# Mutating a minibinder against a CENP-V/GFA domain-containing protein

The target was a CENP-V/GFA domain-containing protein from Pseudomonadota.

Target sequence: MITGGCLCGKVRYEYEGDITEIALCHCSQCRQAQGSAFATNSPVDARKMRFSGQEYLTEFECNQNKVRAFCQCCGSPLYSLRKDIPNIMRLRLGTVESSLSCENRYHIFTASKAAWEVITDDYPQYETRKDA

Starting binder: GLLEELKELVEEYGASDELKEAVDKLIDLVQELIEKGFEAYAKLDKAINKTEKEITKLIKKEFGEKPNEKEAKDLFKILTDYLGDGYQ

Folding the sequences together gives this model.
Amino acid sequence: MITGGCLCGKVRYEYEGDITEIALCHCSQCRQAQGSAFATNSPVDARKMRFSGQEYLTEFECNQNKVRAFCQCCGSPLYSLRKDIPNIMRLRLGTVESSLSCENRYHIFTASKAAWEVITDDYPQYETRKDA
Amino acid sequence: GLLEELKELVEEYGASDELKEAVDKLIDLVQELIEKGFEAYAKLDKAINKTEKEITKLIKKEFGEKPNEKEAKDLFKILTDYLGDGYQ
């Protein structure tokens, strides 16, 4: 059981599944939305997510195919979702509070990496999409 | 949706058979992922990513030498909106 929530605690979730991979996404939208050098996110089954405090979630429509959800009270980003594949939610792992262990980690969209960020690990790197 | 718009544009703009087939394949893979759900994610995600990269490469090859022409602008906008930075 994976559990977590936003900074203020008004939005919380439980995920009845495993985290089997972690994407370190360097795309420009992730950097701006997170206010960070990259986002850490994982694909999860949207049907196995249980939210409380959903009335505090706001979804920002980044483009006609993508939304990014955050807590309207504290700003914590919680997930993103492709509108054409709504059964796959991409959970922002910085909001996880329970224990989490996953060795399958990789960098994506390194073509958009911040110039001031230096990758020092040995995880696979993809200029755009994973395995592409 | 956006994939149907891409399909219409590649047909209207006289794209290669290779590009048209790649777009059809992507549509089929996305529909299969929706139908089969998350348990199919690991297998289908790899095929989707590979196909999206192939489509991007083909559009740039076939339309990239004249980027200011209407056909190129229309297709590149869809690449940005559908396959661009920030899908994660």

Nothing was measured at the bench; all structures and effects on binding were predicted.

## 1. Asn49→Glu and Gln88→Asp

Binder Asn49 lay against target Arg129 and hydrogen-bonded to the Lys130 backbone. Binder Gln88 nestled among target Cys25, Arg90, Ile108 and Phe109, bonding to Ser80, Arg90 and Arg92. Predicted binding of the Asn49→Glu, Gln88→Asp variant was severely impaired. It could not be placed reliably on the target, so neither mutation could be singled out, and the start remained the working design.

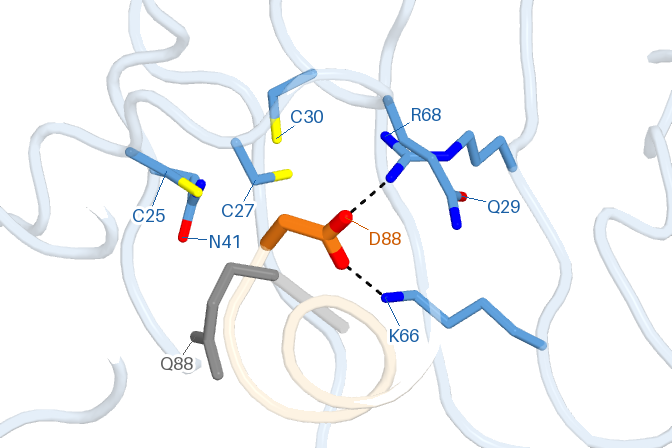
Gln88→Asp near target Cys25, Asn41 and Lys66, with the old side chain gray, the new one orange and target residues blue. In every panel, a dashed line is a polar contact in that particular model; only those that persist from model to model count as bonds in the text.

## 2. Lys53→Glu and Gly86→Phe

The binder was altered by Lys53→Glu and Gly86→Phe. The lysine had contacted target Ala132, and the glycine backbone had bonded to target Lys66 and Arg68. The modelled grip stayed about the same, and neither mutation was kept. In a shifted pose, the glutamate paired with target Arg129 but approached Asp131, while the phenylalanine met target Arg82 and Ile85. Gains and losses probably cancelled.

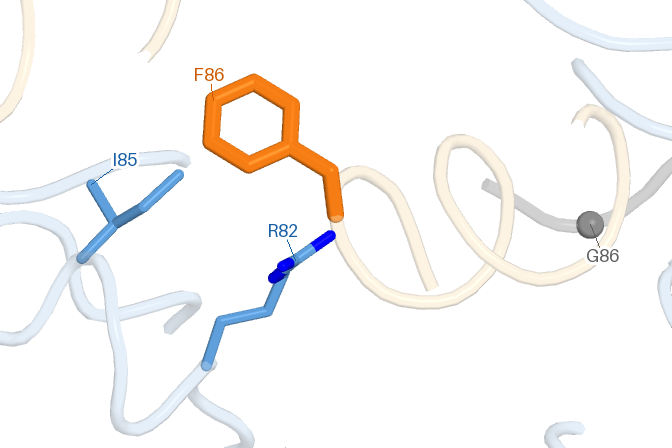
Gly86→Phe by target Arg82 and Ile85, with the old binder overlaid on the new pose.

## 3. Leu83→Gln

Binder Leu83 hydrogen-bonded through its backbone to target Arg129. Compared with the working design, Leu83→Gln produced looser predicted binding. The glutamine only grazed target Arg82 and Arg129, and binder Glu52 lost its salt bridge to target Arg82. A polar side chain may have suited this spot less than a hydrophobic one.

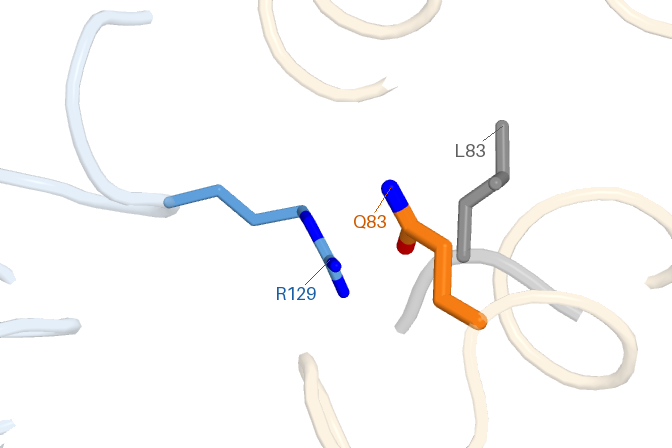
Leu83→Gln beside target Arg129.

## 4. Tyr41→Ile and Tyr87→Glu

Binder Tyr41 rested on target Pro43 and Ile88 and hydrogen-bonded to Arg90. Binder Tyr87 leaned on target Arg82, its backbone bonding to Lys66. Together, Tyr41→Ile and Tyr87→Glu hindered computed binding. The isoleucine kept the packing but lost the hydrogen bond, and the glutamate made little contact. Losing either tyrosine could have been responsible.

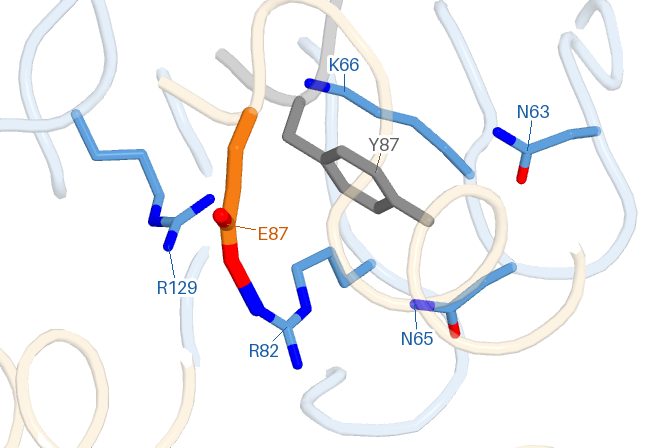
Tyr87→Glu near target Lys66, Arg82 and Arg129.

## 5. Thr80→Ser and Asp81→Gly

Binder Thr80 brushed target Asn63, which also bonded to the backbone of binder Asp81. The binder bearing Thr80→Ser and Asp81→Gly was predicted to stick about as well as the working design, which stayed unchanged. Neither new residue made firm contact, suggesting that these positions contributed little.

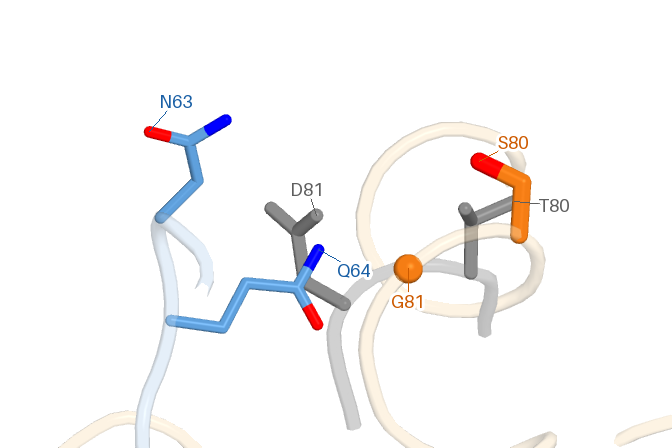
Thr80→Ser and Asp81→Gly near target Asn63 and Gln64.

## 6. Ile34→Asn

Ile34, in the binder's second helix, hardly reached target Asp84 and Asn87. In predicted binding, the Ile34→Asn variant was improved, and it became the working design. The asparagine hydrogen-bonded to the backbone of target Asp84 and packed against Ile85. An amide can pair with a loop's exposed backbone, which likely gave it the advantage over a hydrocarbon side chain.

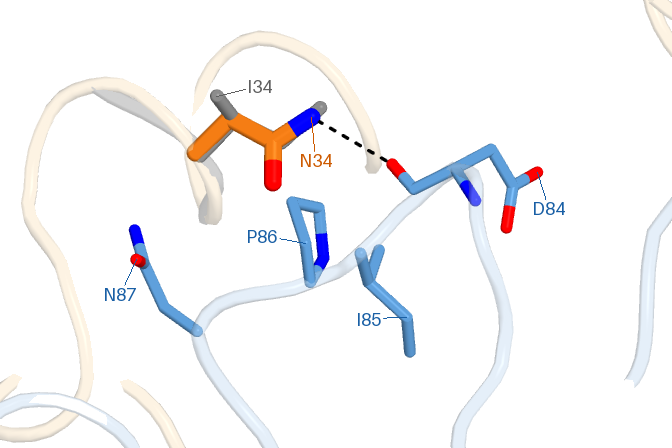
Ile34→Asn beside target Asp84, Ile85, Pro86 and Asn87.

## 7. Asp81→Glu

The mutation Asp81→Glu lengthened a binder residue that touched target Asn63 and bonded to it through the backbone. The computed grip held roughly steady, and the mutation was not adopted. Both contacts survived, as seemed reasonable for a similar side chain on the same backbone.

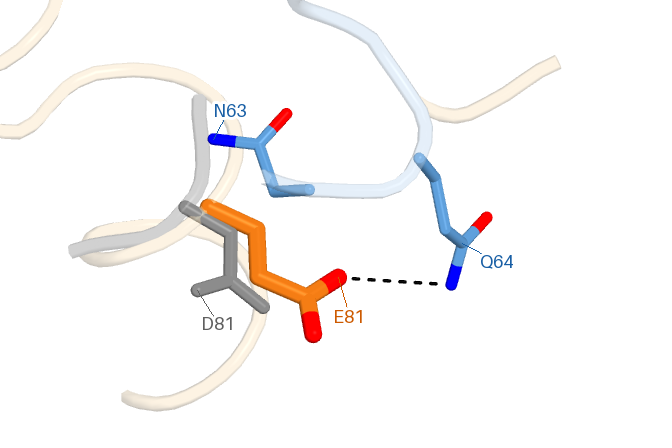
Asp81→Glu near target Asn63 and Gln64.

## 8. Tyr82→Leu

Binder Tyr82 sat against target Asn65, Arg82 and Asp84, hydrogen-bonding to the last two. Tyr82→Leu produced predicted binding about equivalent to the working design's and was not kept. The leucine merely skimmed target Asn65 and Arg82, so the tyrosine's contacts were apparently worth less than they looked.

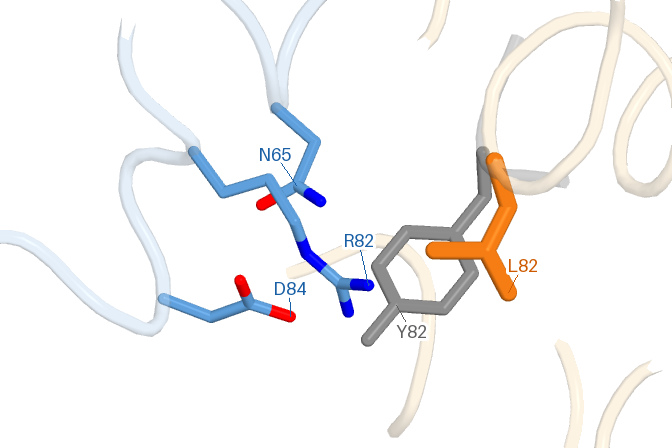
Tyr82→Leu among target Asn65, Arg82 and Asp84.

## 9. Leu83→Arg and Asp85→Glu

The backbone of binder Leu83 bonded to target Arg129, while binder Asp85 touched target Cys27 and hydrogen-bonded to Ser28 and Ser112. Leu83→Arg with Asp85→Glu hindered modelled binding. The arginine brought positive charge close to target Arg82, and the glutamate lost the bonds to target Ser28. Repulsion, a poorer fit of the longer acid, or both may have contributed.

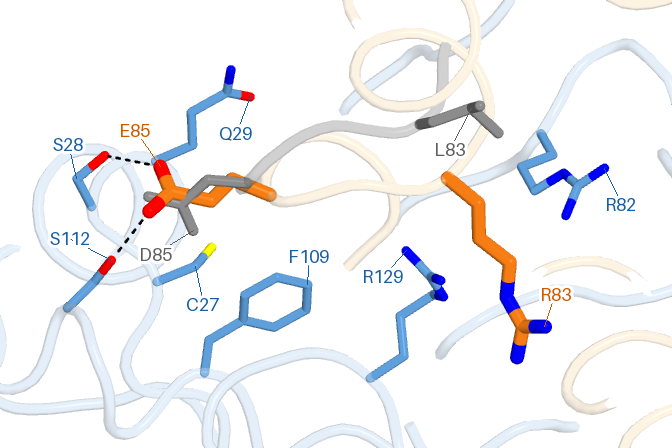
Leu83→Arg and Asp85→Glu with target Ser28, Arg82, Ser112 and Arg129.

## 10. Glu35→Pro and Asp85→Glu

Binder Glu35 had no stable target contact, whereas binder Asp85 bonded to target Ser28 and Ser112. With Glu35→Pro and Asp85→Glu, the binder was expected to stick far worse than the working design. The new glutamate still bonded to both serines, but binder Leu33 lost contact with target Ile88. Proline lacks a backbone NH and may have strained the second helix, though it was never tried alone.

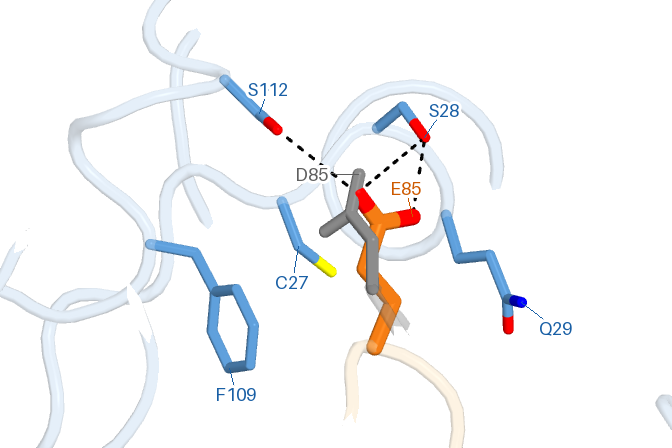
Asp85→Glu near target Cys27, Ser28 and Ser112.

## 11. Asn49→Asp

Binder Asn49 touched target Arg129 and hydrogen-bonded to the Lys130 backbone. Binding-wise, the Asn49→Asp variant was predicted to be impaired. The aspartate gained a salt bridge to target Arg129 but lost the backbone bond. Asparagine's side chain can donate a hydrogen bond and aspartate's cannot, which probably outweighed the charge match.

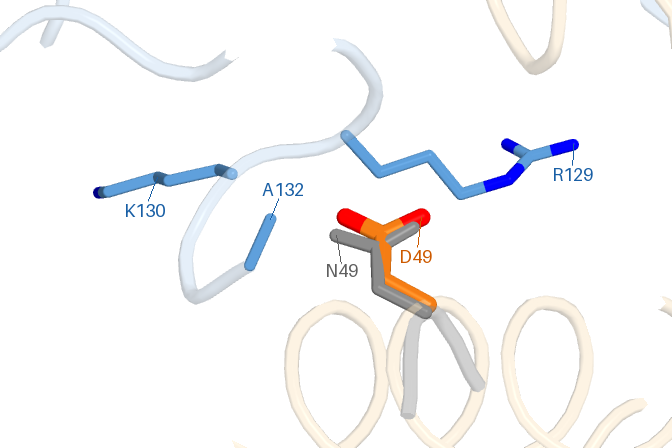
Asn49→Asp beside target Arg129, Lys130 and Ala132.

## 12. Leu33→Val and Asn34→Met

The binder was altered by Leu33→Val and Asn34→Met. The leucine had covered target Ile85 and Ile88, and the asparagine had bonded to the backbone of target Asp84. The predicted grip was greatly loosened. No dependable pose emerged, so blaming valine's shorter reach or the missing amide remained guesswork.

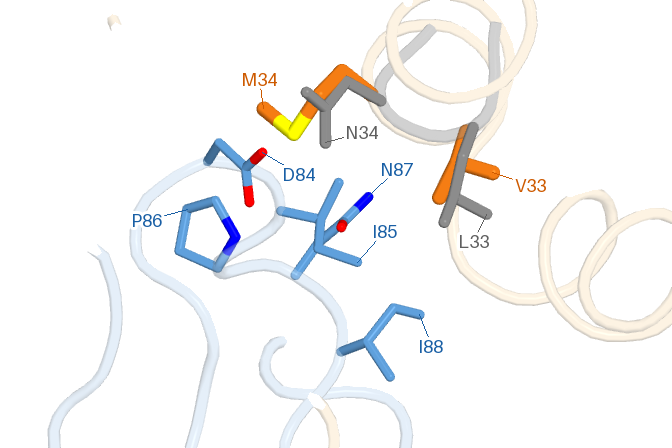
Leu33→Val and Asn34→Met near target Asp84, Ile85 and Ile88.

## 13. Tyr82→His and Gly86→Arg

Binder Tyr82 hydrogen-bonded to target Arg82 and Asp84, and the backbone of binder Gly86 to target Arg68. Relative to the working design, Tyr82→His with Gly86→Arg gave looser computed binding. The histidine held only target Arg82, and the new arginine sat near that same positive charge. Both positions had accepted other residues, so repulsion was a plausible but unproven cause.

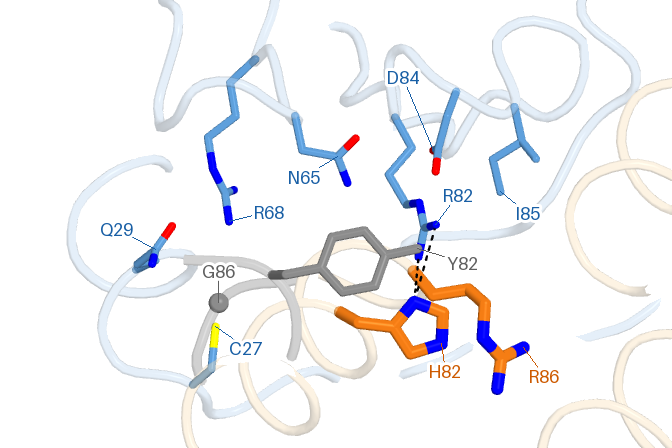
Tyr82→His and Gly86→Arg with target Arg68, Arg82 and Asp84.

## 14. Leu2→Tyr and Leu83→Phe

Binder Leu2 lay on target Gln64 and Asn65, and binder Leu83 had its backbone bond to target Arg129. Leu2→Tyr with Leu83→Phe helped predicted binding, and both entered the working design. The tyrosine also reached target Asn63, and the phenylalanine rested against target Arg129. Binder Glu5 gained a bond to target Gln64, while binder Asn34 switched its bond from target Asp84 to Asn87. Flat rings pack well against amides and arginine, so either mutation might have helped.

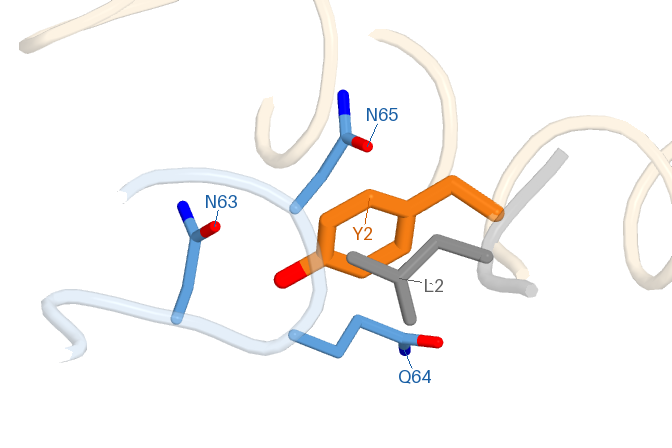
Leu2→Tyr beside target Asn63, Gln64 and Asn65.

## 15. Gly1→Leu and Tyr41→Arg

Binder Gly1 grazed target Gln64. Binder Tyr41 contacted target Glu21, Pro43 and Ile88 and hydrogen-bonded to Arg90. The binder bearing Gly1→Leu and Tyr41→Arg was predicted to stick much worse than the working design. The leucine engaged target Gln64 and Asp84. The arginine formed a salt bridge with target Glu21 but traded the Arg90 bond for a meeting of like charges, perhaps the main cost.

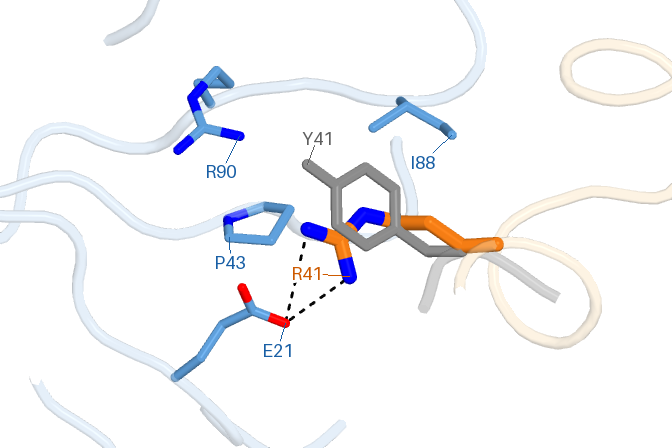
Tyr41→Arg among target Glu21, Pro43, Ile88 and Arg90.

## 16. Phe38→Ile and Lys50→Arg

Binder Phe38 covered target Thr20, Pro43, Val44 and Asp45, while binder Lys50 had no lasting target contact. Predicted binding of the Phe38→Ile, Lys50→Arg variant was improved, and both mutations were kept. The isoleucine retained all those contacts except target Thr20, and the arginine formed no stable ones. The contacts did not explain the gain.

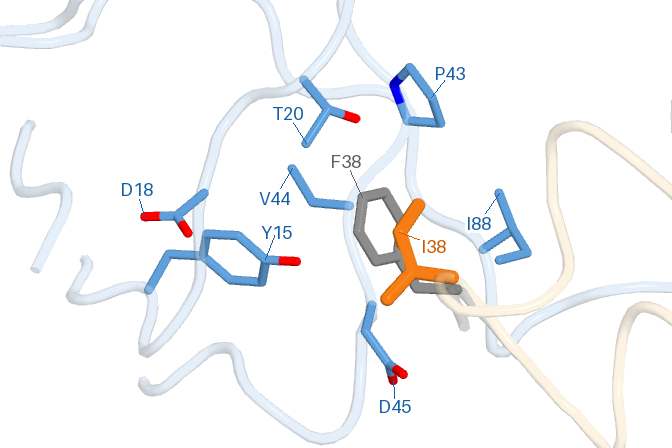
Phe38→Ile near target Thr20, Pro43, Val44 and Asp45.

## What the predictions favored

The last variant was the best overall, with far better predicted binding than the start and a confidently modelled interface. It carried Leu2→Tyr, Ile34→Asn, Phe38→Ile, Lys50→Arg and Leu83→Phe.

Final binder: GYLEELKELVEEYGASDELKEAVDKLIDLVQELNEKGIEAYAKLDKAINRTEKEITKLIKKEFGEKPNEKEAKDLFKILTDYFGDGYQ

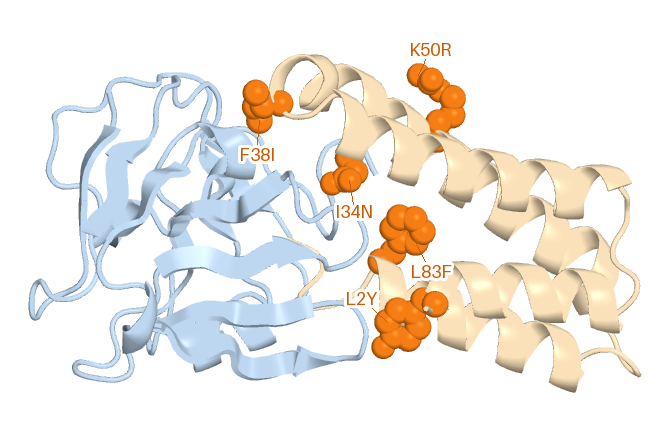
The final complex, with the target pale blue, the binder pale orange and the mutated side chains as orange spheres.

The predictions favored hydrophobic binder residues at 33 and 38, covering target Ile85, Ile88, Pro43 and Val44. They favored neutral amides at binder 34 and 49, where target backbone was available for hydrogen bonding. Aromatics at binder 2 and 83 helped as a pair, facing the target's Asn63–Asn65 loop and Arg129.

The best design also retained binder Tyr41 and Gln88 against target Arg90, binder Asp85 against target Ser28, and binder Tyr87 against target Arg82, although these were changed only in double mutants. Binder positions 80 to 82 were more forgiving.

The models disfavored an acid at binder 49 and glutamine at 83. With less certainty, they also argued against proline in the second helix and against new positive charges near target Arg82 or Arg90.